Researcher: The target is annotated as a CoA ligase-like protein from the nasuta subgroup, possibly a single domain of it, and our partner for it is a 65-residue minibinder.

Target: MIIFQKRERFRTPKDGFTRDFLRFSMKMYYPLEIEEVIARMPEVAEVCVFGIWNEIDGDAAAASVVAKAGCQLTANQVLEFVAENISEDYKQLHAGVQIVSNLAKNLNGKVKRHTVKEEFLKATGQI

Starting binder: DEEAEAMRLLKDERLRFSARWFLDFIRSGSPLPARQNYEMLMRRARDPRAKELIERRYRRFEAAQ

Modelled complex:
């Protein structure tokens, strides 16, 4: 029998509320820093970065990425590109990368970071 | 224990954080980030003993899924 006692500590602090920044060990950074790097990949059409909270270490960054039509893109390619282009280890995508067909958007066409995060967590079995 | 030994054998600062997150996601039962951190560790770790310990721990997790 498998015990999954620690799953809850990776949940967001509040339902429907996502912070504007990520925190790891007293360091702060913004999703845009990582999104801008990922967006430089020619295969990337859209990206959304968000934090998954851990009570011990703070936020671990995760990304949902949409590939351009006709391009092949793997999660590993995104992870390696970030590793090569961001030197800070705490800004790496430790909470994972998912390649998705689309990102949730509001009526103005802006990405709904909270909804994208929820879809990520459901799709990866984290909620 | 084997987890502490693996952490000691990983000398690269980035590998230490990846190993910590790997263990956290294994303990929480979060397969995607556990696998992706595992893959990063296996590509980048140089010490054969560290790789062996990390792989053994991952296989136990995978078998329990």
């Amino acid at each position: 029998m498998i015990i999954f006692q620690k799953r809850e500590r990776f949940r967001t602090p509040k339902d429907g509320f996502t912070r504007d920044f990520l925190r790891f060990s007293m360091k702060m950074y913004y999703p845009l820093e990582i999104e801008e790097v990922i967006a430089r990949m020619p295969e990337v059409a859209e990206v959304c970065v968000f934090g998954i909270w851990n009570e011990i270490d703070g936020d671990a960054a995760a990304a949902s990425v949409v590939a351009k039509a006709g391009c092949q893109l793997t999660a590993n390619q995104v992870l390696e590109f970030v590793a090569e282009n961001i030197s800070e280890d705490y800004k790496q995508l430790h909470a994972g990368v998912q390649i998705v067909s689309n990102l949730a958007k509001n009526l103005n066409g802006k990405v709904k970071r909270h909804t994208v995060k929820e879809e990520f967590l459901k799709a990866t079995g984290q909620i | 224990d084997e987890e502490a030994e693996a952490m000691r054998l990983l000398k690269d600062e980035r590998l230490r954080f990846s190993a910590r997150w790997f263990l956290d996601f294994i303990r929480s039962g979060s397969p995607l980030p556990a696998r992706q951190n595992y893959e990063m560790l296996m590509r980048r770790a140089r010490d054969p003993r560290a790789k062996e310990l990390i792989e053994r721990r991952y296989r136990r997790f995978e078998a329990a899924q």

What is the site like?

Modeller: It spans helix, strand and loop. The binder's second helix meets target Phe24, Asp57, Asp89 and His94, while its third lies along Leu79, Glu80 and the stretch from His94 to Val97. All structures and outcomes here are computed, with effects judged from a model's rating of the interface rather than measured.

Researcher: What happens when the binder has tryptophan in place of Ser28, phenylalanine in place of Leu32 and glutamine in place of Arg43?

Modeller: Predicted binding is weaker, with no reliable pose. Ser28 hardly touched the target, but Leu32 rested on target Gly96 and Thr124, and Arg43 formed a salt bridge with Glu80. Crowding or lost charge could be responsible; the mutations can't be separated.

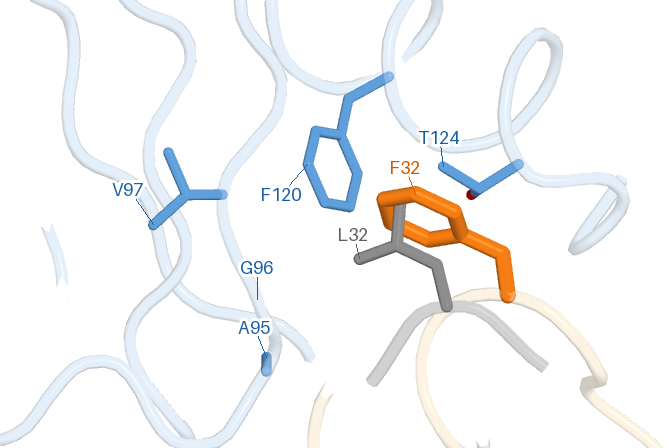
Phenylalanine in place of Leu32 near target Gly96 and Thr124, with the old side chain gray, the new one orange and target residues blue. In every panel, a dashed line is a polar contact in that particular model; the text counts only contacts that most of the models share.

Researcher: And glutamine in place of Arg20?

Modeller: That is predicted to destabilize the complex, leaving its arrangement uncertain. Arg20 paired with target Asp57, and neutral glutamine cannot make that salt bridge, which suggests the charge matters.

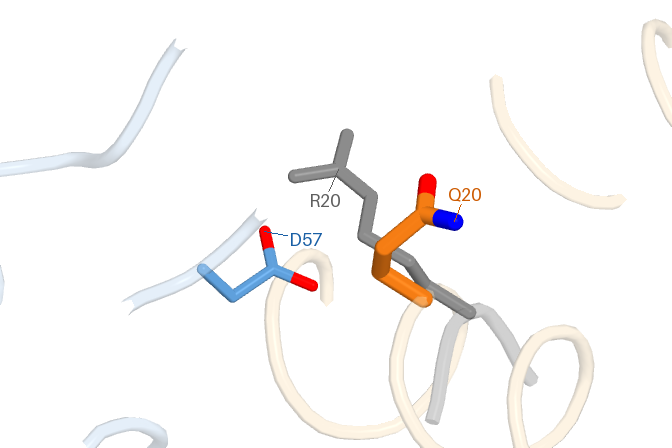
Glutamine in place of Arg20, with target Asp57.

Researcher: Valine in place of Gly29?

Modeller: The variant is less likely to bind, by the model, and has no dependable pose. This loop glycine only grazed target Phe4, so contacts explain little. Perhaps the loop needs a backbone shape that branched valine resists.

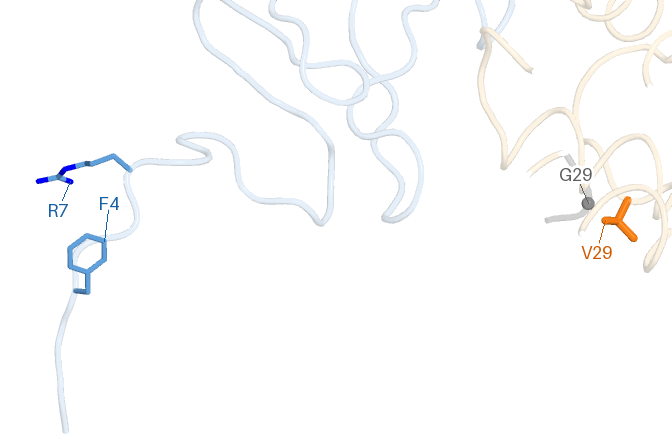
Valine in place of Gly29, near target Phe4 and Arg7.

Researcher: What about tyrosine in place of Arg14?

Modeller: Predicted binding is essentially unchanged. Arginine only brushed target Asp89, whereas tyrosine lies against Gln92. Extra packing appears elsewhere without a net benefit, so the starting design remains the running best.

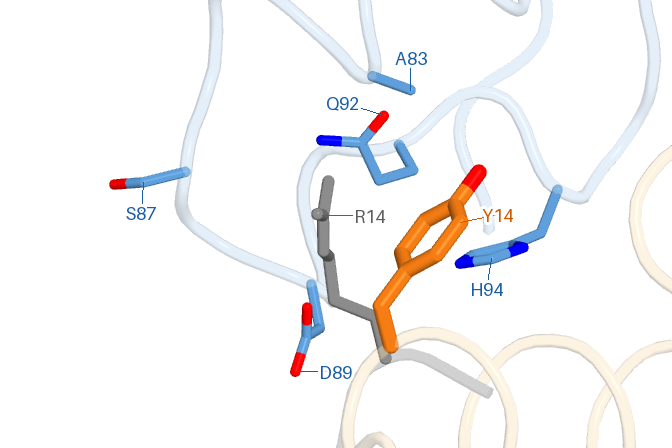
Tyrosine in place of Arg14, near target Asp89 and Gln92.

Researcher: Leucine in place of Arg27?

Modeller: It is predicted to weaken binding greatly, and the model cannot place the binder with confidence. Arg27 had no persistent target contact, so the interface doesn't explain this.

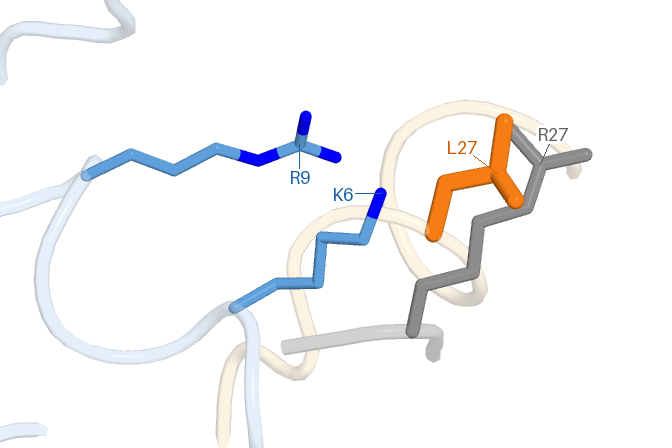
Leucine in place of Arg27, overlaid on the earlier pose near target Lys6 and Arg9.

Researcher: How does phenylalanine in place of Gln36 fare?

Modeller: Predicted binding is weaker, and the pose is unresolved. Gln36 packed against target Leu79 and Gly96 and hydrogen-bonded to the Val97 backbone. A bulky ring cannot supply that bond, a plausible reason for the loss.

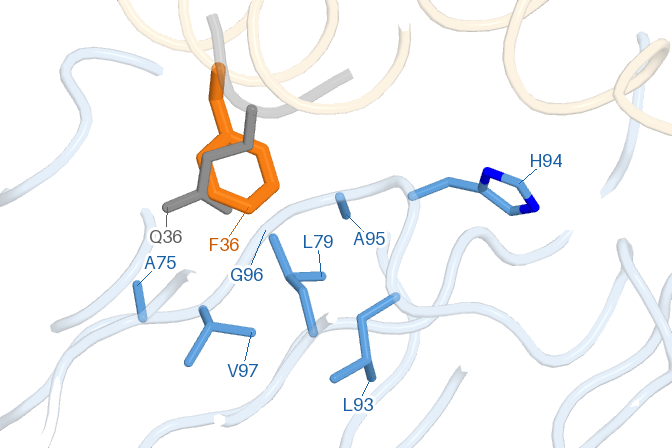
Phenylalanine in place of Gln36, near target Leu79, Gly96 and Val97.

Researcher: And phenylalanine in place of Met40?

Modeller: This is predicted to stabilize the complex, and it becomes the running best. Methionine skimmed target Leu79, Glu80 and Ala83; the rigid ring settles on Ala83, probably covering that nonpolar patch better. Binder Ser18 also gains hydrogen bonds to His94, although Asn37 loses one.

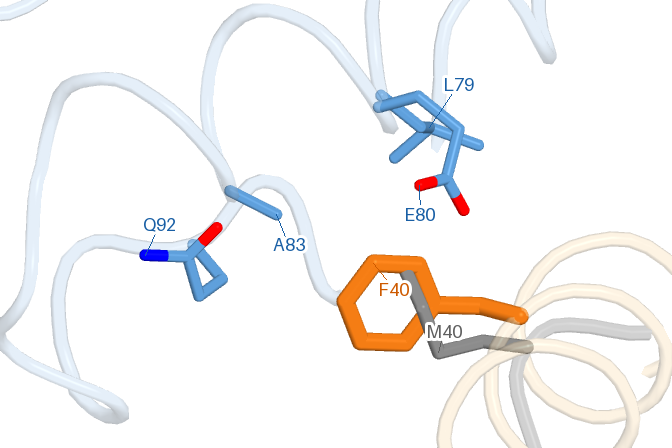
Phenylalanine in place of Met40, near target Leu79, Glu80 and Ala83.

Researcher: On that design, what about arginine in place of Phe17, glycine in place of Asp24 and phenylalanine in place of Gln36?

Modeller: Predicted binding is much weaker, with no trustworthy pose. Phe17 packed against target Phe24, Asp89 and Tyr90, and Gln36 held the Val97 backbone. Removing Asp24 might ease repulsion from target Asp57, but glycine tends to loosen helices. No single mutation can be blamed.

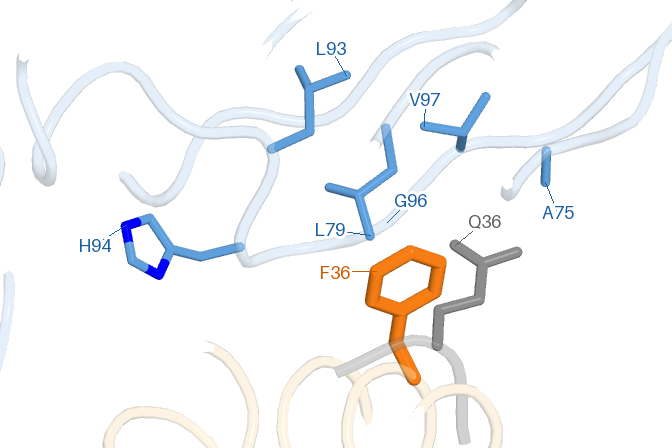
Phenylalanine in place of Gln36, near target Leu79 and Val97.

Researcher: Isoleucine in place of Ser30?

Modeller: On this running best, it is predicted to destabilize the complex severely, and no clear pose emerges. The loop serine lay against target Gln126, a contact that doesn't account for so large an effect.

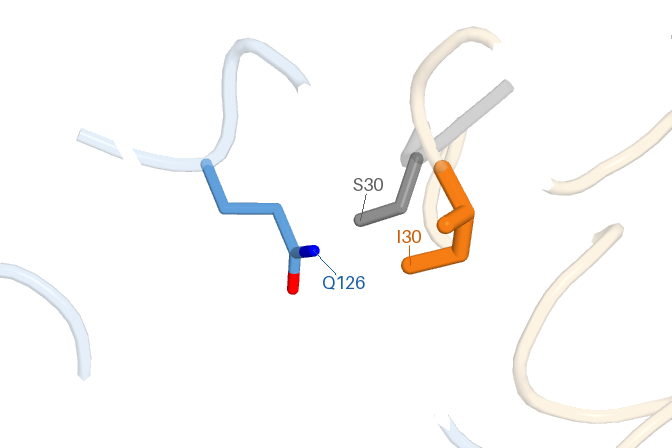
Isoleucine in place of Ser30, overlaid on the earlier pose beside target Gln126.

Researcher: Take proline in place of Phe17, glycine in place of Pro31 and threonine in place of Pro33.

Modeller: That variant is far less likely to bind, by the model, and its placement is uncertain. It gives up the Phe17 ring and Pro33's packing on target Ala95; Pro31 only grazed Thr124. Adding a proline within one helix and removing prolines from the start of another may also disturb the fold.

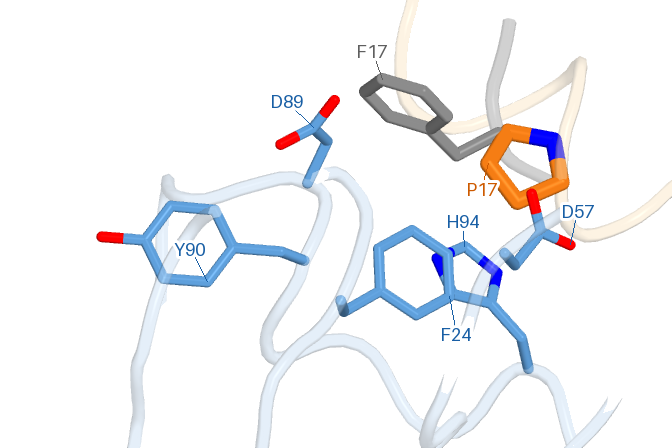
Proline in place of Phe17, near target Phe24, Asp89 and Tyr90.

Researcher: What of proline in place of Leu15, isoleucine in place of Phe17 and serine in place of Phe40?

Modeller: Together they are predicted to weaken binding. The binder shifts, and position 15 still touches the target only lightly. Ile17 merely brushes target His94, Ser40 leaves Ala83, and binder Ser18 trades its His94 hydrogen bonds for one to Asp57. Losing the aromatic packing probably contributes.

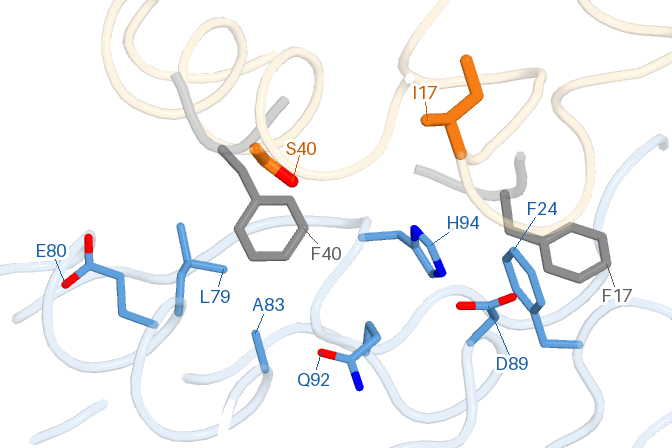
Isoleucine in place of Phe17 and serine in place of Phe40, with target Phe24, Ala83 and His94.

Researcher: Tyrosine in place of Arg14, isoleucine in place of Phe17 and tyrosine in place of Ser18?

Modeller: Predicted binding is far weaker, without a credible pose. Tyr14 alone was neutral earlier, so suspicion falls on the others. Phe17's ring is gone, and a large tyrosine replaces the serine that hydrogen-bonded to target Asp89 and His94.

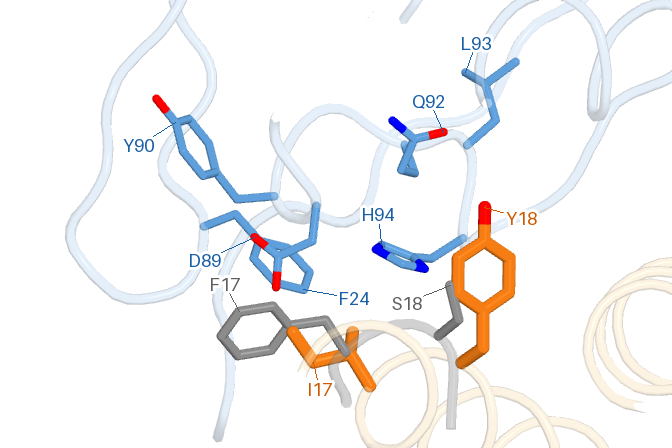
Isoleucine in place of Phe17 and tyrosine in place of Ser18, near target Phe24, Asp89 and His94.

Researcher: And methionine in place of Ser18?

Modeller: It is predicted to strengthen binding greatly, making it the running best. Serine's hydrogen bonds give way to packing on target His94, where a flexible nonpolar chain may fit well. Binder Arg16 and Phe17 lose backbone bonds to Asp89, but Arg14 now hydrogen-bonds to the backbone of Ala83, Ile86 and Ser87. That rearrangement may supply part of the gain.

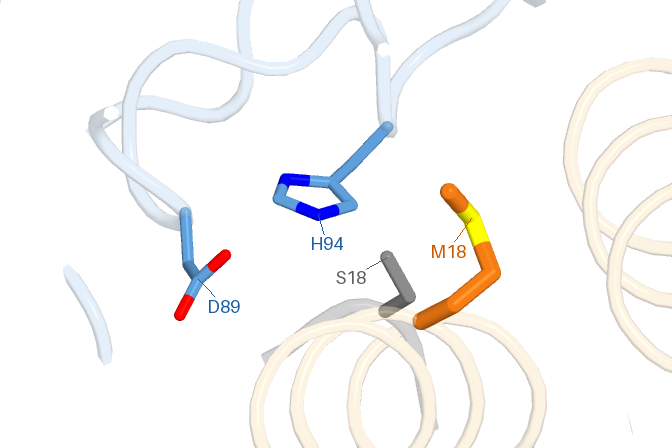
Methionine in place of Ser18, with target Asp89 and His94.

Researcher: From there, valine in place of Phe17, phenylalanine in place of Arg20 and leucine in place of Gln36?

Modeller: These are predicted to destabilize the complex sharply, and the pose becomes unreliable. The side chains lose the ring against target Phe24 and Tyr90, the charge for Asp57 and the hydrogen bond to Val97. Any of these could matter.

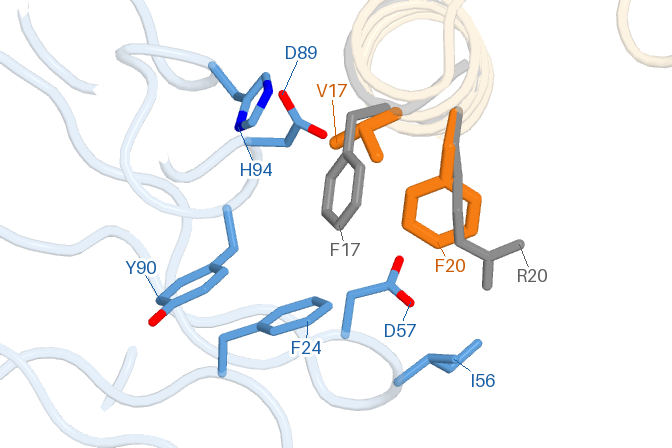
Valine in place of Phe17 and phenylalanine in place of Arg20, overlaid on the earlier pose near target Phe24, Asp57 and Tyr90.

Researcher: Histidine in place of Phe25?

Modeller: By the model, it is much less likely to bind, with no settled pose. Phe25 covered target Ala60 and Ala95, whose methyl groups presumably offer little to a polar ring.

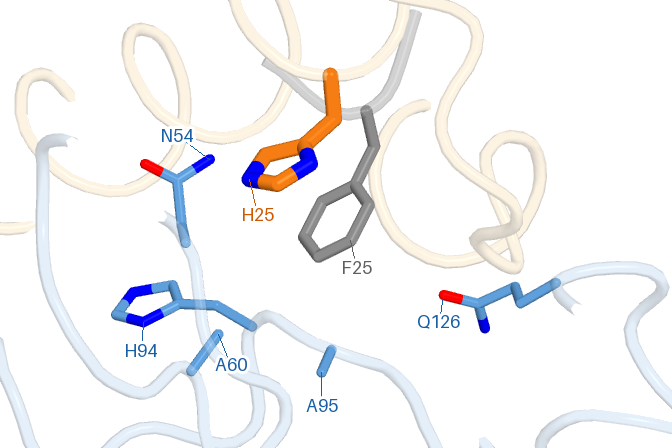
Histidine in place of Phe25, overlaid on the earlier pose near target Ala60 and Ala95.

Researcher: What does isoleucine in place of Ser30 do with Met18 present?

Modeller: Here predicted binding is stronger, and the variant becomes the running best. Isoleucine packs on target Gln126 as serine did, while binder Phe25 loses touch with Ala60. Only Met18 distinguishes this from the earlier isoleucine variant, so the effect apparently depends on context, though the contacts don't show why.

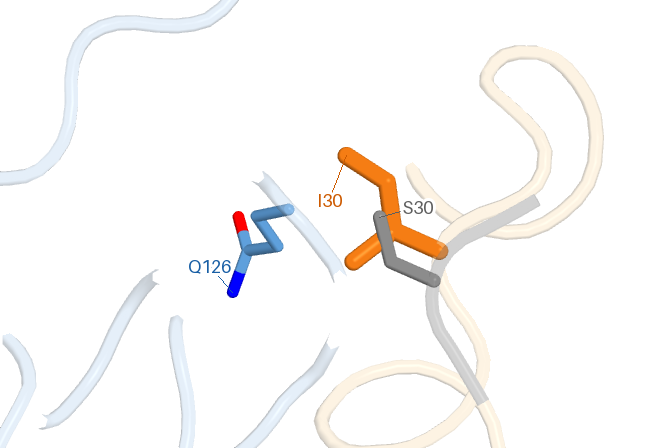
Isoleucine in place of Ser30, beside target Gln126.

Researcher: And serine in place of Asp12, histidine in place of Asp24 and arginine in place of Ser28?

Modeller: The combination is predicted to stabilize the complex and is carried forward. Asp24 scarcely reached target Asn54, whereas histidine packs and hydrogen-bonds there. Positions 12 and 28 make no lasting contact before or after. Binder Phe17 and Arg20 gain packing, while Leu32, Pro33 and Phe40 lose some. A less negative binder may suit this acidic site, but no mutation can take the credit alone.

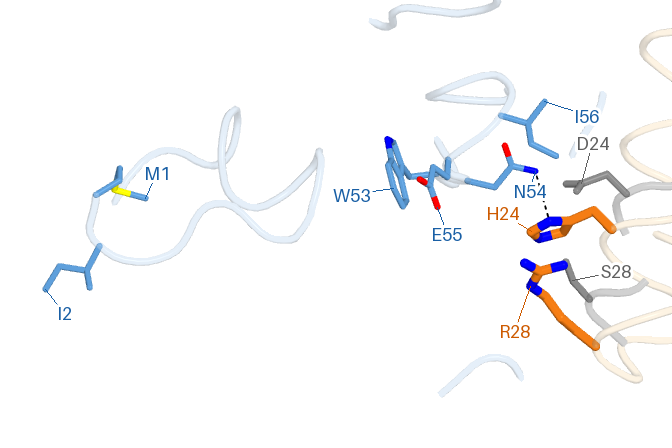
Histidine in place of Asp24 and arginine in place of Ser28, near target Trp53, Asn54 and Glu55.

Researcher: Which design is best overall?

Modeller: That one, carrying Ser12, Met18, His24, Arg28, Ile30 and Phe40. Its predicted binding is much stronger than the starting design's, and the model is confident of its interface.

Final binder: DEEAEAMRLLKSERLRFMARWFLHFIRRGIPLPARQNYEFLMRRARDPRAKELIERRYRRFEAAQ

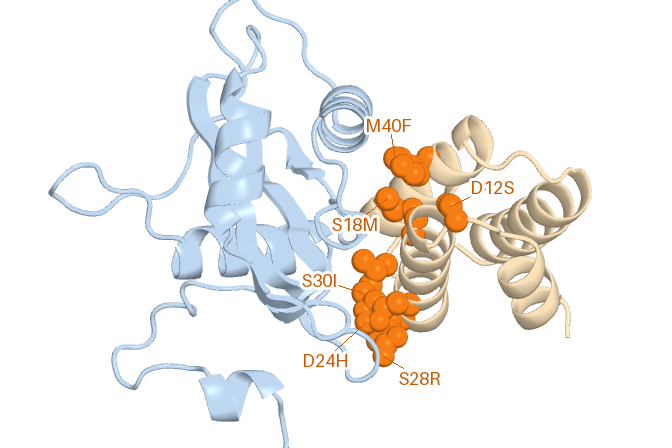
The final complex, with the target pale blue, the binder pale orange and side chains that differ from the start as orange spheres.

Researcher: So what does this target want from a binder?

Modeller: The predictions favor a nonpolar center with polar partners around it. Binder Phe17 and Trp21 cover target Phe24 and His94, Met18 adds packing on His94, and Phe25 and Phe40 sit on Ala95 and Ala83. Trp21 was never varied, and Phe17 only alongside other mutations, so their case rests largely on contacts.

Around them, the model favors positive side chains facing acids: binder Arg14 at target Asp89, Arg20 at Asp57, and Arg43 and Arg44 at Glu80. Of these, Arg20 has the clearest support. Gln36 supplies a hydrogen bond to the Val97 backbone, and His24 one to Asn54.

The predictions argue against neutralizing position 20, making 25 polar, putting a nonpolar ring at 36 or giving up the ring at 17. They also disfavor leucine at 27 and valine at 29, despite little contact there, and favor isoleucine at 30 only with Met18 present.